# Reading a nanobody interface, swap by swap

The target is a MIF4G domain-containing protein from Mesangiospermae.

Target sequence: MTAPEQEAERRDKERMVKLRTLGNIRLIGELLKQKMVPEKIVHHIVQVLLGPDDKACPAEENVEAICQFFNTIGKQLDESPKSRRINDAYFNRLKELTSNPQLAPRLRFMVQDVLDLRTSNWVPRREEVICLLLNILL

Starting nanobody, numbered sequentially along the chain: QWQLVESGGGLVQAGGSLRLSCTASGFTLSTAYVGWYRQTAGNEREWVAFIFSDLPPDYADSVKGRFTISRDNAKNTVYLQMNSLKPEDTAVYYCAAFTIRRYDASWGQGTPVTVSS

A model of the two together, with the target as the first chain:
Amino acid sequence: MTAPEQEAERRDKERMVKLRTLGNIRLIGELLKQKMVPEKIVHHIVQVLLGPDDKACPAEENVEAICQFFNTIGKQLDESPKSRRINDAYFNRLKELTSNPQLAPRLRFMVQDVLDLRTSNWVPRREEVICLLLNILL
Amino acid sequence: QWQLVESGGGLVQAGGSLRLSCTASGFTLSTAYVGWYRQTAGNEREWVAFIFSDLPPDYADSVKGRFTISRDNAKNTVYLQMNSLKPEDTAVYYCAAFTIRRYDASWGQGTPVTVSS
Repeated sequence: MTAPEQEAERRDKERMVKLRTLGNIRLIGELLKQKMVPEKIVHHIVQVLLGPDDKACPAEENVEAICQFFNTIGKQLDESPKSRRINDAYFNRLKELTSNPQLAPRLRFMVQDVLDLRTSNWVPRREEVICLLLNILL
Repeated sequence: QWQLVESGGGLVQAGGSLRLSCTASGFTLSTAYVGWYRQTAGNEREWVAFIFSDLPPDYADSVKGRFTISRDNAKNTVYLQMNSLKPEDTAVYYCAAFTIRRYDASWGQGTPVTVSS
């Protein structure tokens, strides 16, 4: 196995771990919709992904996971008055991330899409659905 | 290789007690979200209790005050202490564990609990 082949294999393994993480977040969100996990666990997961320091940029894989998570459960969090207030704080934090230069432009766009989704009352635009189907954002 | 094994179920009279165990192999439960669930025939699986790290445990309303979830990290085991059992607690009980980084939620075969009148 050549050095380029070893590097490609390593990148594939890293990608597979990332995909499993994103899939797990979607599974957890579906469990919330089915009332199989309590809302406080959802809030804990978001807080872990964002990190304790409001001023630090979260890791890029955490930002992707947060965006996927809110696409799955954001509507339900907003339907609960207690969770909605907590969700407001999350979205204030997300708004700051859209202008954070430490975050790659693709991720800043993903965060902006989540902000826009909440503003439209969790109704996806046709273009966003088509883009997701064409793998523009996952 | 990530496995959860439930045990401790059985037949008990109403008002009695049982302690269920959920032991993990292949991963550490102290870093996982761990829940107990139950299912009766023909019905959807129902959440019962949840534990994670230093957060206070949480319970379904139907079991609050009667059931206690706890963890023994040295034994890599989570327990469900079920007191003041009622016939409506009759179900197959499952534990499940997950982490943010792994999607392998494990559902064992479950441990059946029957509460007779």

Every structure and every effect on binding described here comes from computational prediction, not from measurement.

## Variant 1: F98Y and R102I

According to the prediction, the F98Y and R102I variant binds worse than the starting nanobody, our first parent sequence. In the parent, CDR3 residue F98 rests against the target's I28 and V37, while R102 only grazes target N24. The variant has no reliable pose, so neither swap can be singled out. Both are dropped.

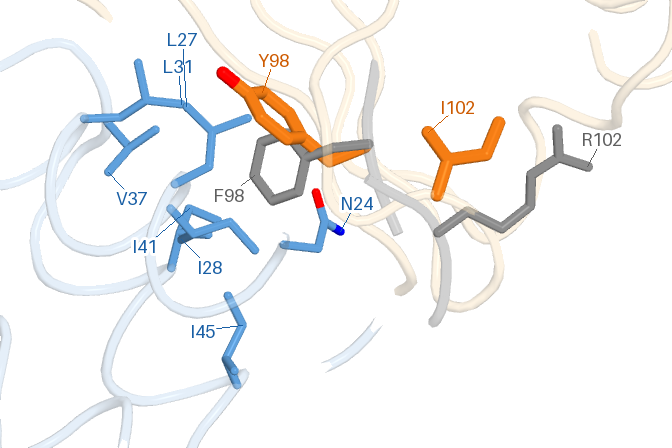
F98Y and R102I laid onto the parent's pose, with old side chains gray, new ones orange, and target residues, including N24, I28 and V37, blue. The close-ups each come from a single predicted structure, whose polar contacts are dashed; the text follows the consensus of the predictions, so the two can differ.

## Variant 2: I100Y and Y103P

For I100Y with Y103P, predicted binding stays about level. The nanobody adopts a different pose: CDR3 position 100 leaves the target's hydrophobic I45 and V48 for G23, and position 103 brushes target L27 and Q34 instead of N24 and L27. The new arrangement brings no clear advantage, so the parent sequence stays.

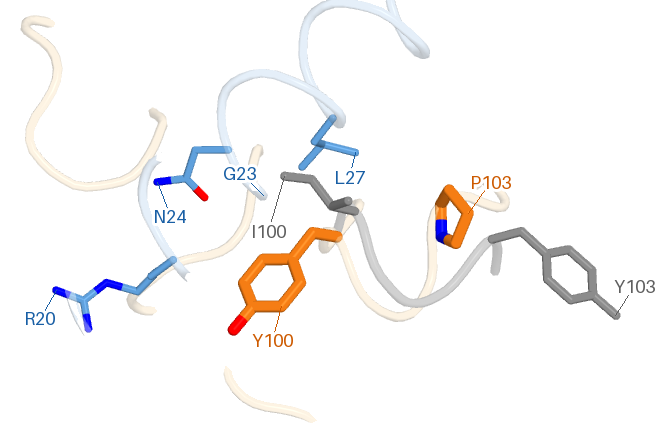
I100Y and Y103P near target G23, N24 and L27, with the parent laid onto the new pose.

## Variant 3: Y33G and T99K

Modeling suggests that with Y33G and T99K the binder loses a great deal of affinity. In CDR1, Y33 lies against target I41, H44 and I45 and hydrogen-bonds to H44, whereas T99 in CDR3 hardly reaches target N24. Glycine removes the ring and its hydroxyl, a plausible cost, but the variant cannot be placed with confidence and the lysine may also contribute. Neither swap is kept.

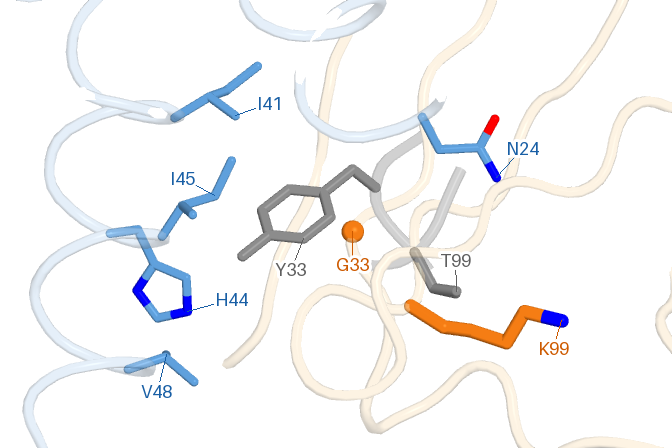
Y33G and T99K with target N24, I41, H44 and I45.

## Variant 4: L55R and T99Q

Here the swaps are L55R and T99Q, and predicted binding is greatly diminished. The parent's L55, in CDR2, leans on target H44. Arginine puts a charge in place of that nonpolar contact, while glutamine lengthens side chain 99. Without a trustworthy pose, either could be responsible, and both are discarded.

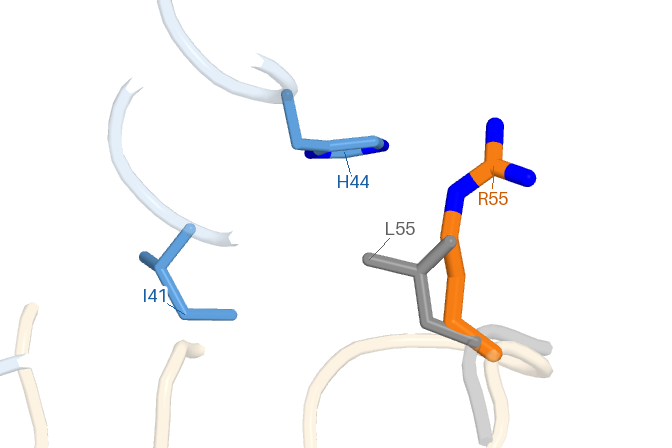
L55R laid onto the parent's pose beside target I41 and H44.

## Variant 5: T99S

The T99S variant is predicted to bind worse than the parent sequence. It has no dependable pose, and threonine's faint contact with target N24 does not explain the loss. Serine keeps the hydroxyl but lacks the methyl group, which may help shape CDR3. T99 stays.

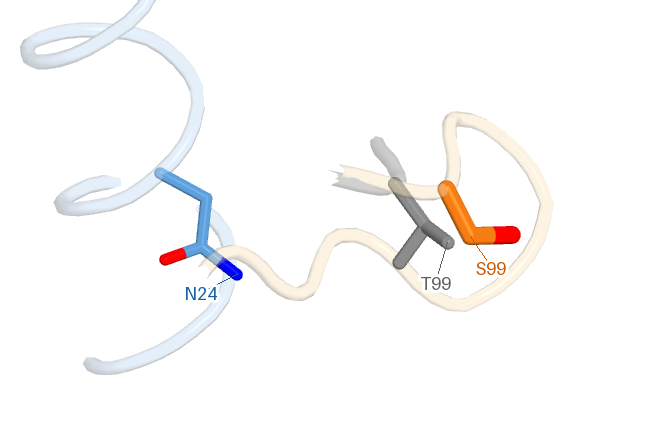
T99S beside target N24.

## Variant 6: Y33M and L55W

With Y33M and L55W, predicted binding moves downward. Methionine cannot reproduce the hydrogen bond from tyrosine's hydroxyl to target H44, and tryptophan may crowd the spot where leucine meets that same histidine. These remain guesses, since the variant's placement is uncertain. The parent sequence is unchanged.

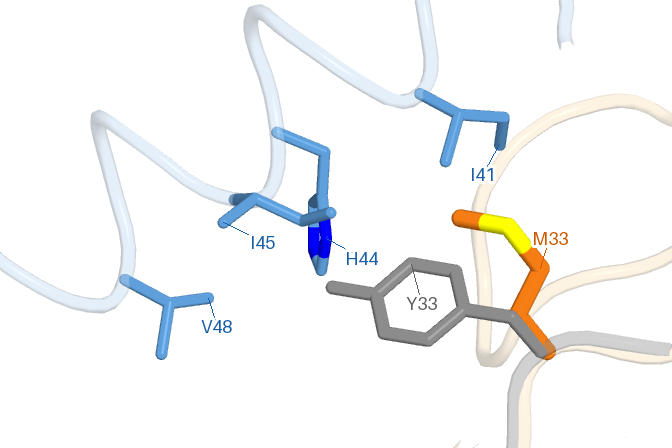
Y33M laid onto the parent's pose near target I41, H44 and I45.

## Variant 7: F52Y and D104G

Modeling suggests that the binder gains affinity with F52Y and D104G. In CDR2, either ring at position 52 sits against target H44. In CDR3, D104 only skimmed target N24, but G104 hydrogen-bonds to it through the backbone. Glycine's flexibility may let the loop settle closer, although the swaps are not tested separately. Both enter the parent sequence.

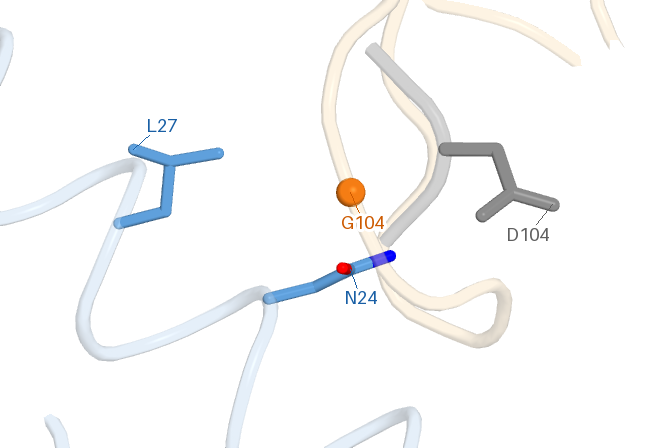
D104G with target N24 and L27.

## Variant 8: F50V

Here the swap is F50V, in CDR2, and computed binding is essentially unaffected. Phenylalanine covers target V37, P38 and I41, and valine still reaches P38 and I41. Elsewhere, binder R102 loses its backbone hydrogen bond to target N24. A smaller hydrophobic side chain seems adequate, but without a gain it is not kept.

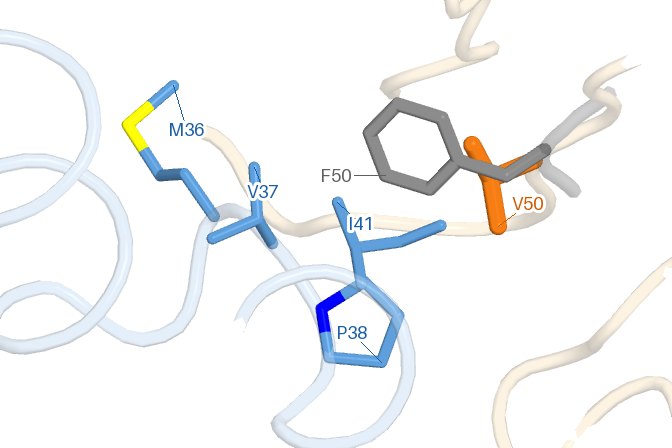
F50V with target V37, P38 and I41.

## Variant 9: T99V

According to the prediction, T99V binds far worse than the parent sequence. The parent's T99 now makes a backbone hydrogen bond to target N24, while the variant finds no convincing pose. Valine has nearly threonine's shape but no hydroxyl. Since serine also fares poorly, the loop may need both the branching and the hydroxyl. T99 remains.

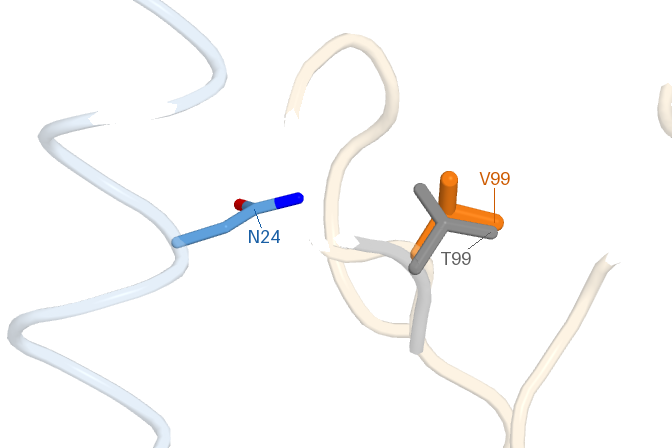
T99V laid onto the parent's pose beside target N24.

## Variant 10: F50R

For F50R, the predicted direction is steeply downward. No reliable pose emerges, but the parent's F50 faces the nonpolar target residues V37, P38 and I41. Burying a charge there is probably costly, especially with the target's positive K40 nearby. The swap is dropped.

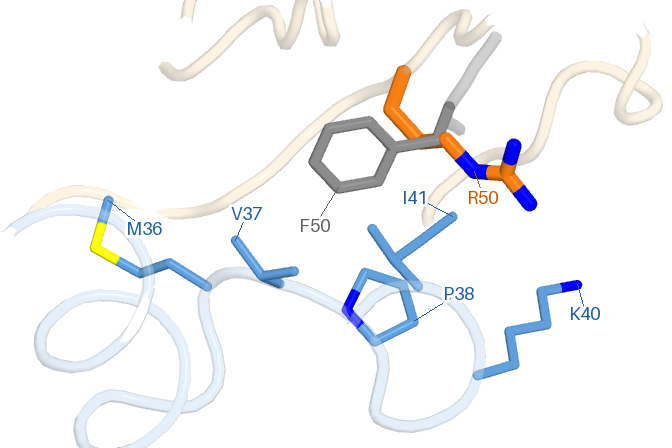
F50R with target V37, P38, K40 and I41.

## Variant 11: F98Y

With F98Y alone, modeling suggests a gain in affinity. The ring keeps its contact with target I28 and trades V37 for L31. Binder R102 and G104 lose their backbone hydrogen bonds to target N24, so the contacts do not readily explain the gain. The loss in variant 1 may therefore reflect R102I or the different parent. Y98 is carried forward.

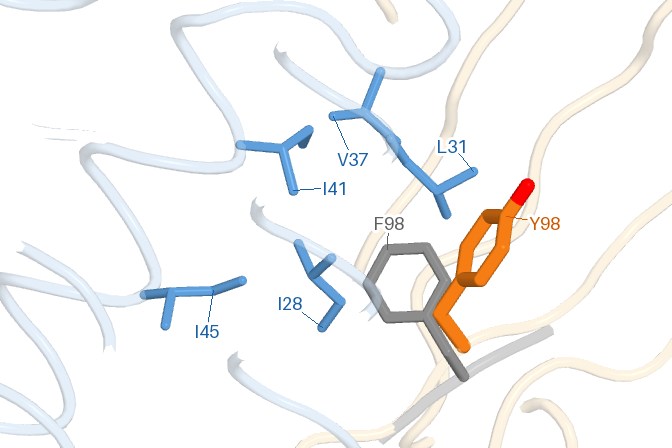
F98Y among target I28, L31 and V37.

## Variant 12: F50M and Y98F

Here F50M is paired with the reversal Y98F, and predicted binding is enhanced. M50 nestles against target P38 and I41, giving up V37, while F98 returns from target L31 to V37 and keeps I28. Binder D58 gains contact with target P38, Y103 reaches target G23, and R102 recovers its backbone bond to target N24. In exchange, binder I100 leaves target I25 and Y103 loses its backbone bond to N24.

This becomes the parent sequence. It differs from variant 7 only by M50, whose flexible, nonpolar chain may fit this patch better than a rigid ring or a short valine.

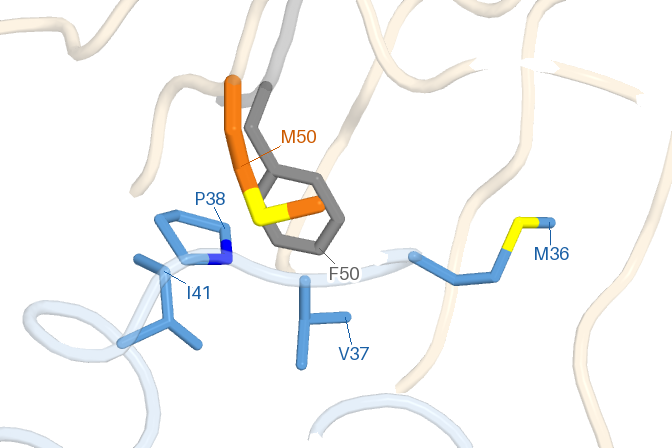
F50M with target V37, P38 and I41.

## Variant 13: M50F and S53G

The M50F and S53G variant is predicted to bind worse than its parent. Phenylalanine touches target P38 and I41 just as methionine does, but binder D58 loses its contact with P38. Position 53, also in CDR2, has no lasting target contact in either form, which points suspicion at M50F. The pair is set aside.

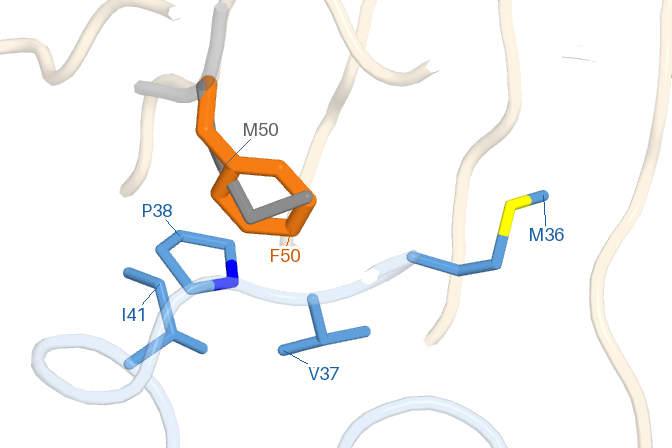
M50F with target V37, P38 and I41.

## Variant 14: S53G

For S53G alone, predicted binding shows no real movement. Neither serine nor glycine engages the target steadily, and the neutral result supports M50F as the cause of the previous loss. The parent sequence keeps S53.

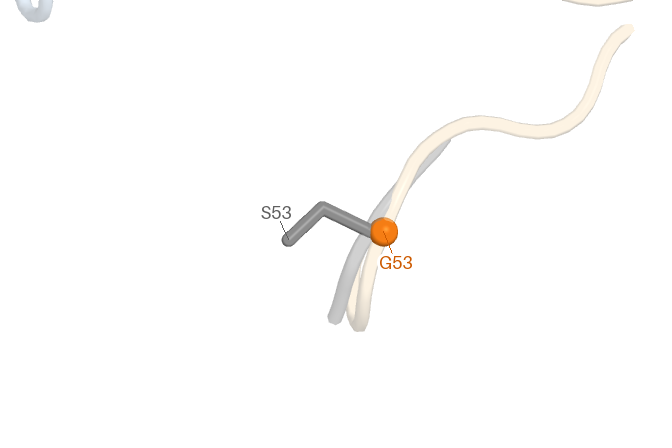
S53G, with no target residue close enough to draw.

## Variant 15: I100S and G104L

Modeling suggests that I100S and G104L together cost the binder much of its affinity. In the parent, both positions hydrogen-bond to target N24 through their backbones, and I100 presses against target I45 and V48. The variant sits differently, with S100 merely brushing target N24 and L27, and L104 making no stable contact. Lost hydrophobic packing and lost glycine flexibility could each matter. Neither swap is kept.

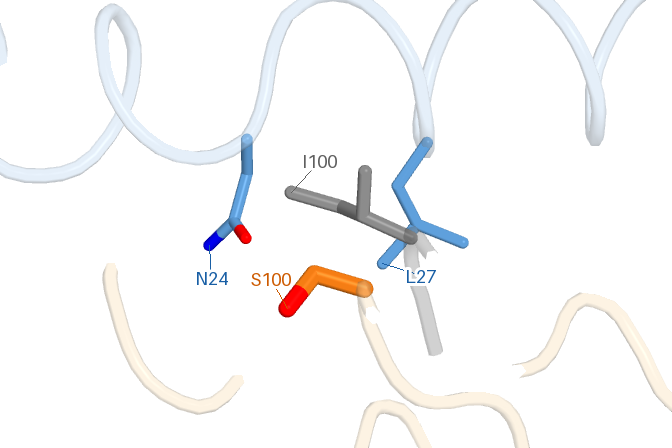
I100S near target N24 and L27, with the parent laid onto the new pose.

## Variant 16: L29V and S53G

Here L29V in CDR1 joins S53G, and expected binding is about the same. Neither position holds a steady contact with the target before or after, which probably explains the tolerance. The parent sequence stands.

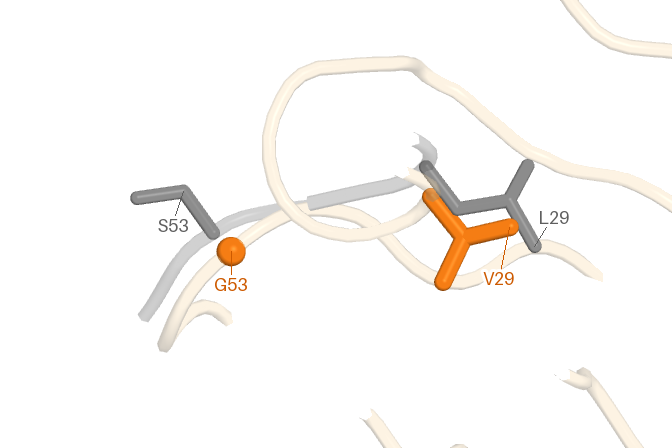
L29V and S53G, with no target residue close enough to draw.

## Variant 17: Y52N and Y103F

According to the prediction, the Y52N and Y103F variant binds much like its parent. N52 scarcely reaches target H44, but binder D54 now touches that histidine and hydrogen-bonds to it. Position 103 shifts its packing from target G23, N24 and L27 to L27 and L31, and adds a backbone bond to N24. Binder I100 picks up target I25, while R101 and G104 lose their hydrogen bonds to target N62 and N24, respectively. Gains and losses appear to cancel, and the swaps are not adopted.

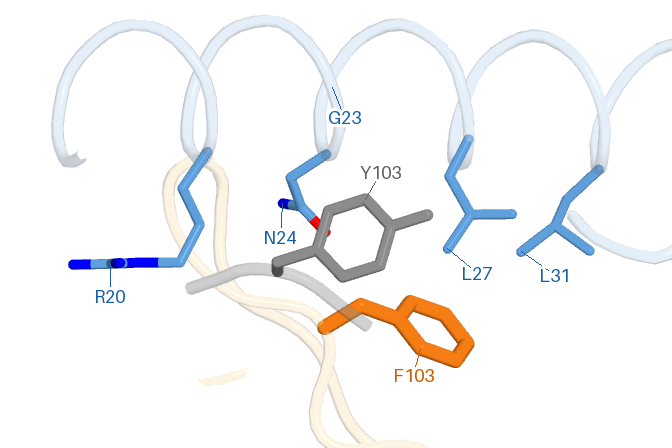
Y103F among target G23, N24, L27 and L31.

## What this target wants from a binder

The best design is variant 12, which carries F50M, F52Y and D104G. It is predicted to bind far better than the start, with a moderately confident modeled interface.

Final sequence: QWQLVESGGGLVQAGGSLRLSCTASGFTLSTAYVGWYRQTAGNEREWVAMIYSDLPPDYADSVKGRFTISRDNAKNTVYLQMNSLKPEDTAVYYCAAFTIRRYGASWGQGTPVTVSS

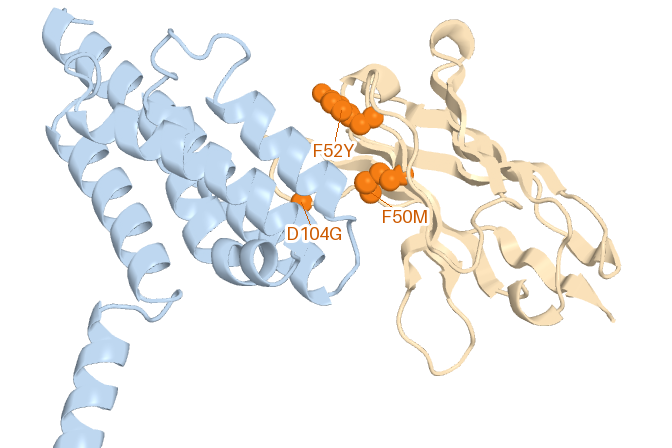
The final complex, with the target pale blue, the binder pale orange, and side chains that differ from the start as orange spheres.

The predictions favor hydrophobic and aromatic cover for the target helix bearing I41, H44, I45 and V48. Binder Y33, Y52, L55 and I100 provide it, with Y33 also hydrogen-bonding to H44. Methionine is the best residue tried at binder position 50, against target P38 and I41, and an aromatic ring at 98 meets target I28. Framework residues Y37, W47 and W107 surround the target's loop residue M36, though no swap tests them.

At target N24, the favored design relies on hydrogen bonds from the CDR3 backbone, so residues that shape the loop appear to matter. Threonine is preferred at binder position 99, and glycine at 104 is part of a favorable pair.

The predictions argue against arginine at binder position 50 and against even conservative replacements of T99. Paired swaps also counsel caution about replacing Y33 or L55, or combining a small polar residue at 100 with a bulky one at 104. Small changes at 29 and 53, away from the contact surface, offer no predicted gain.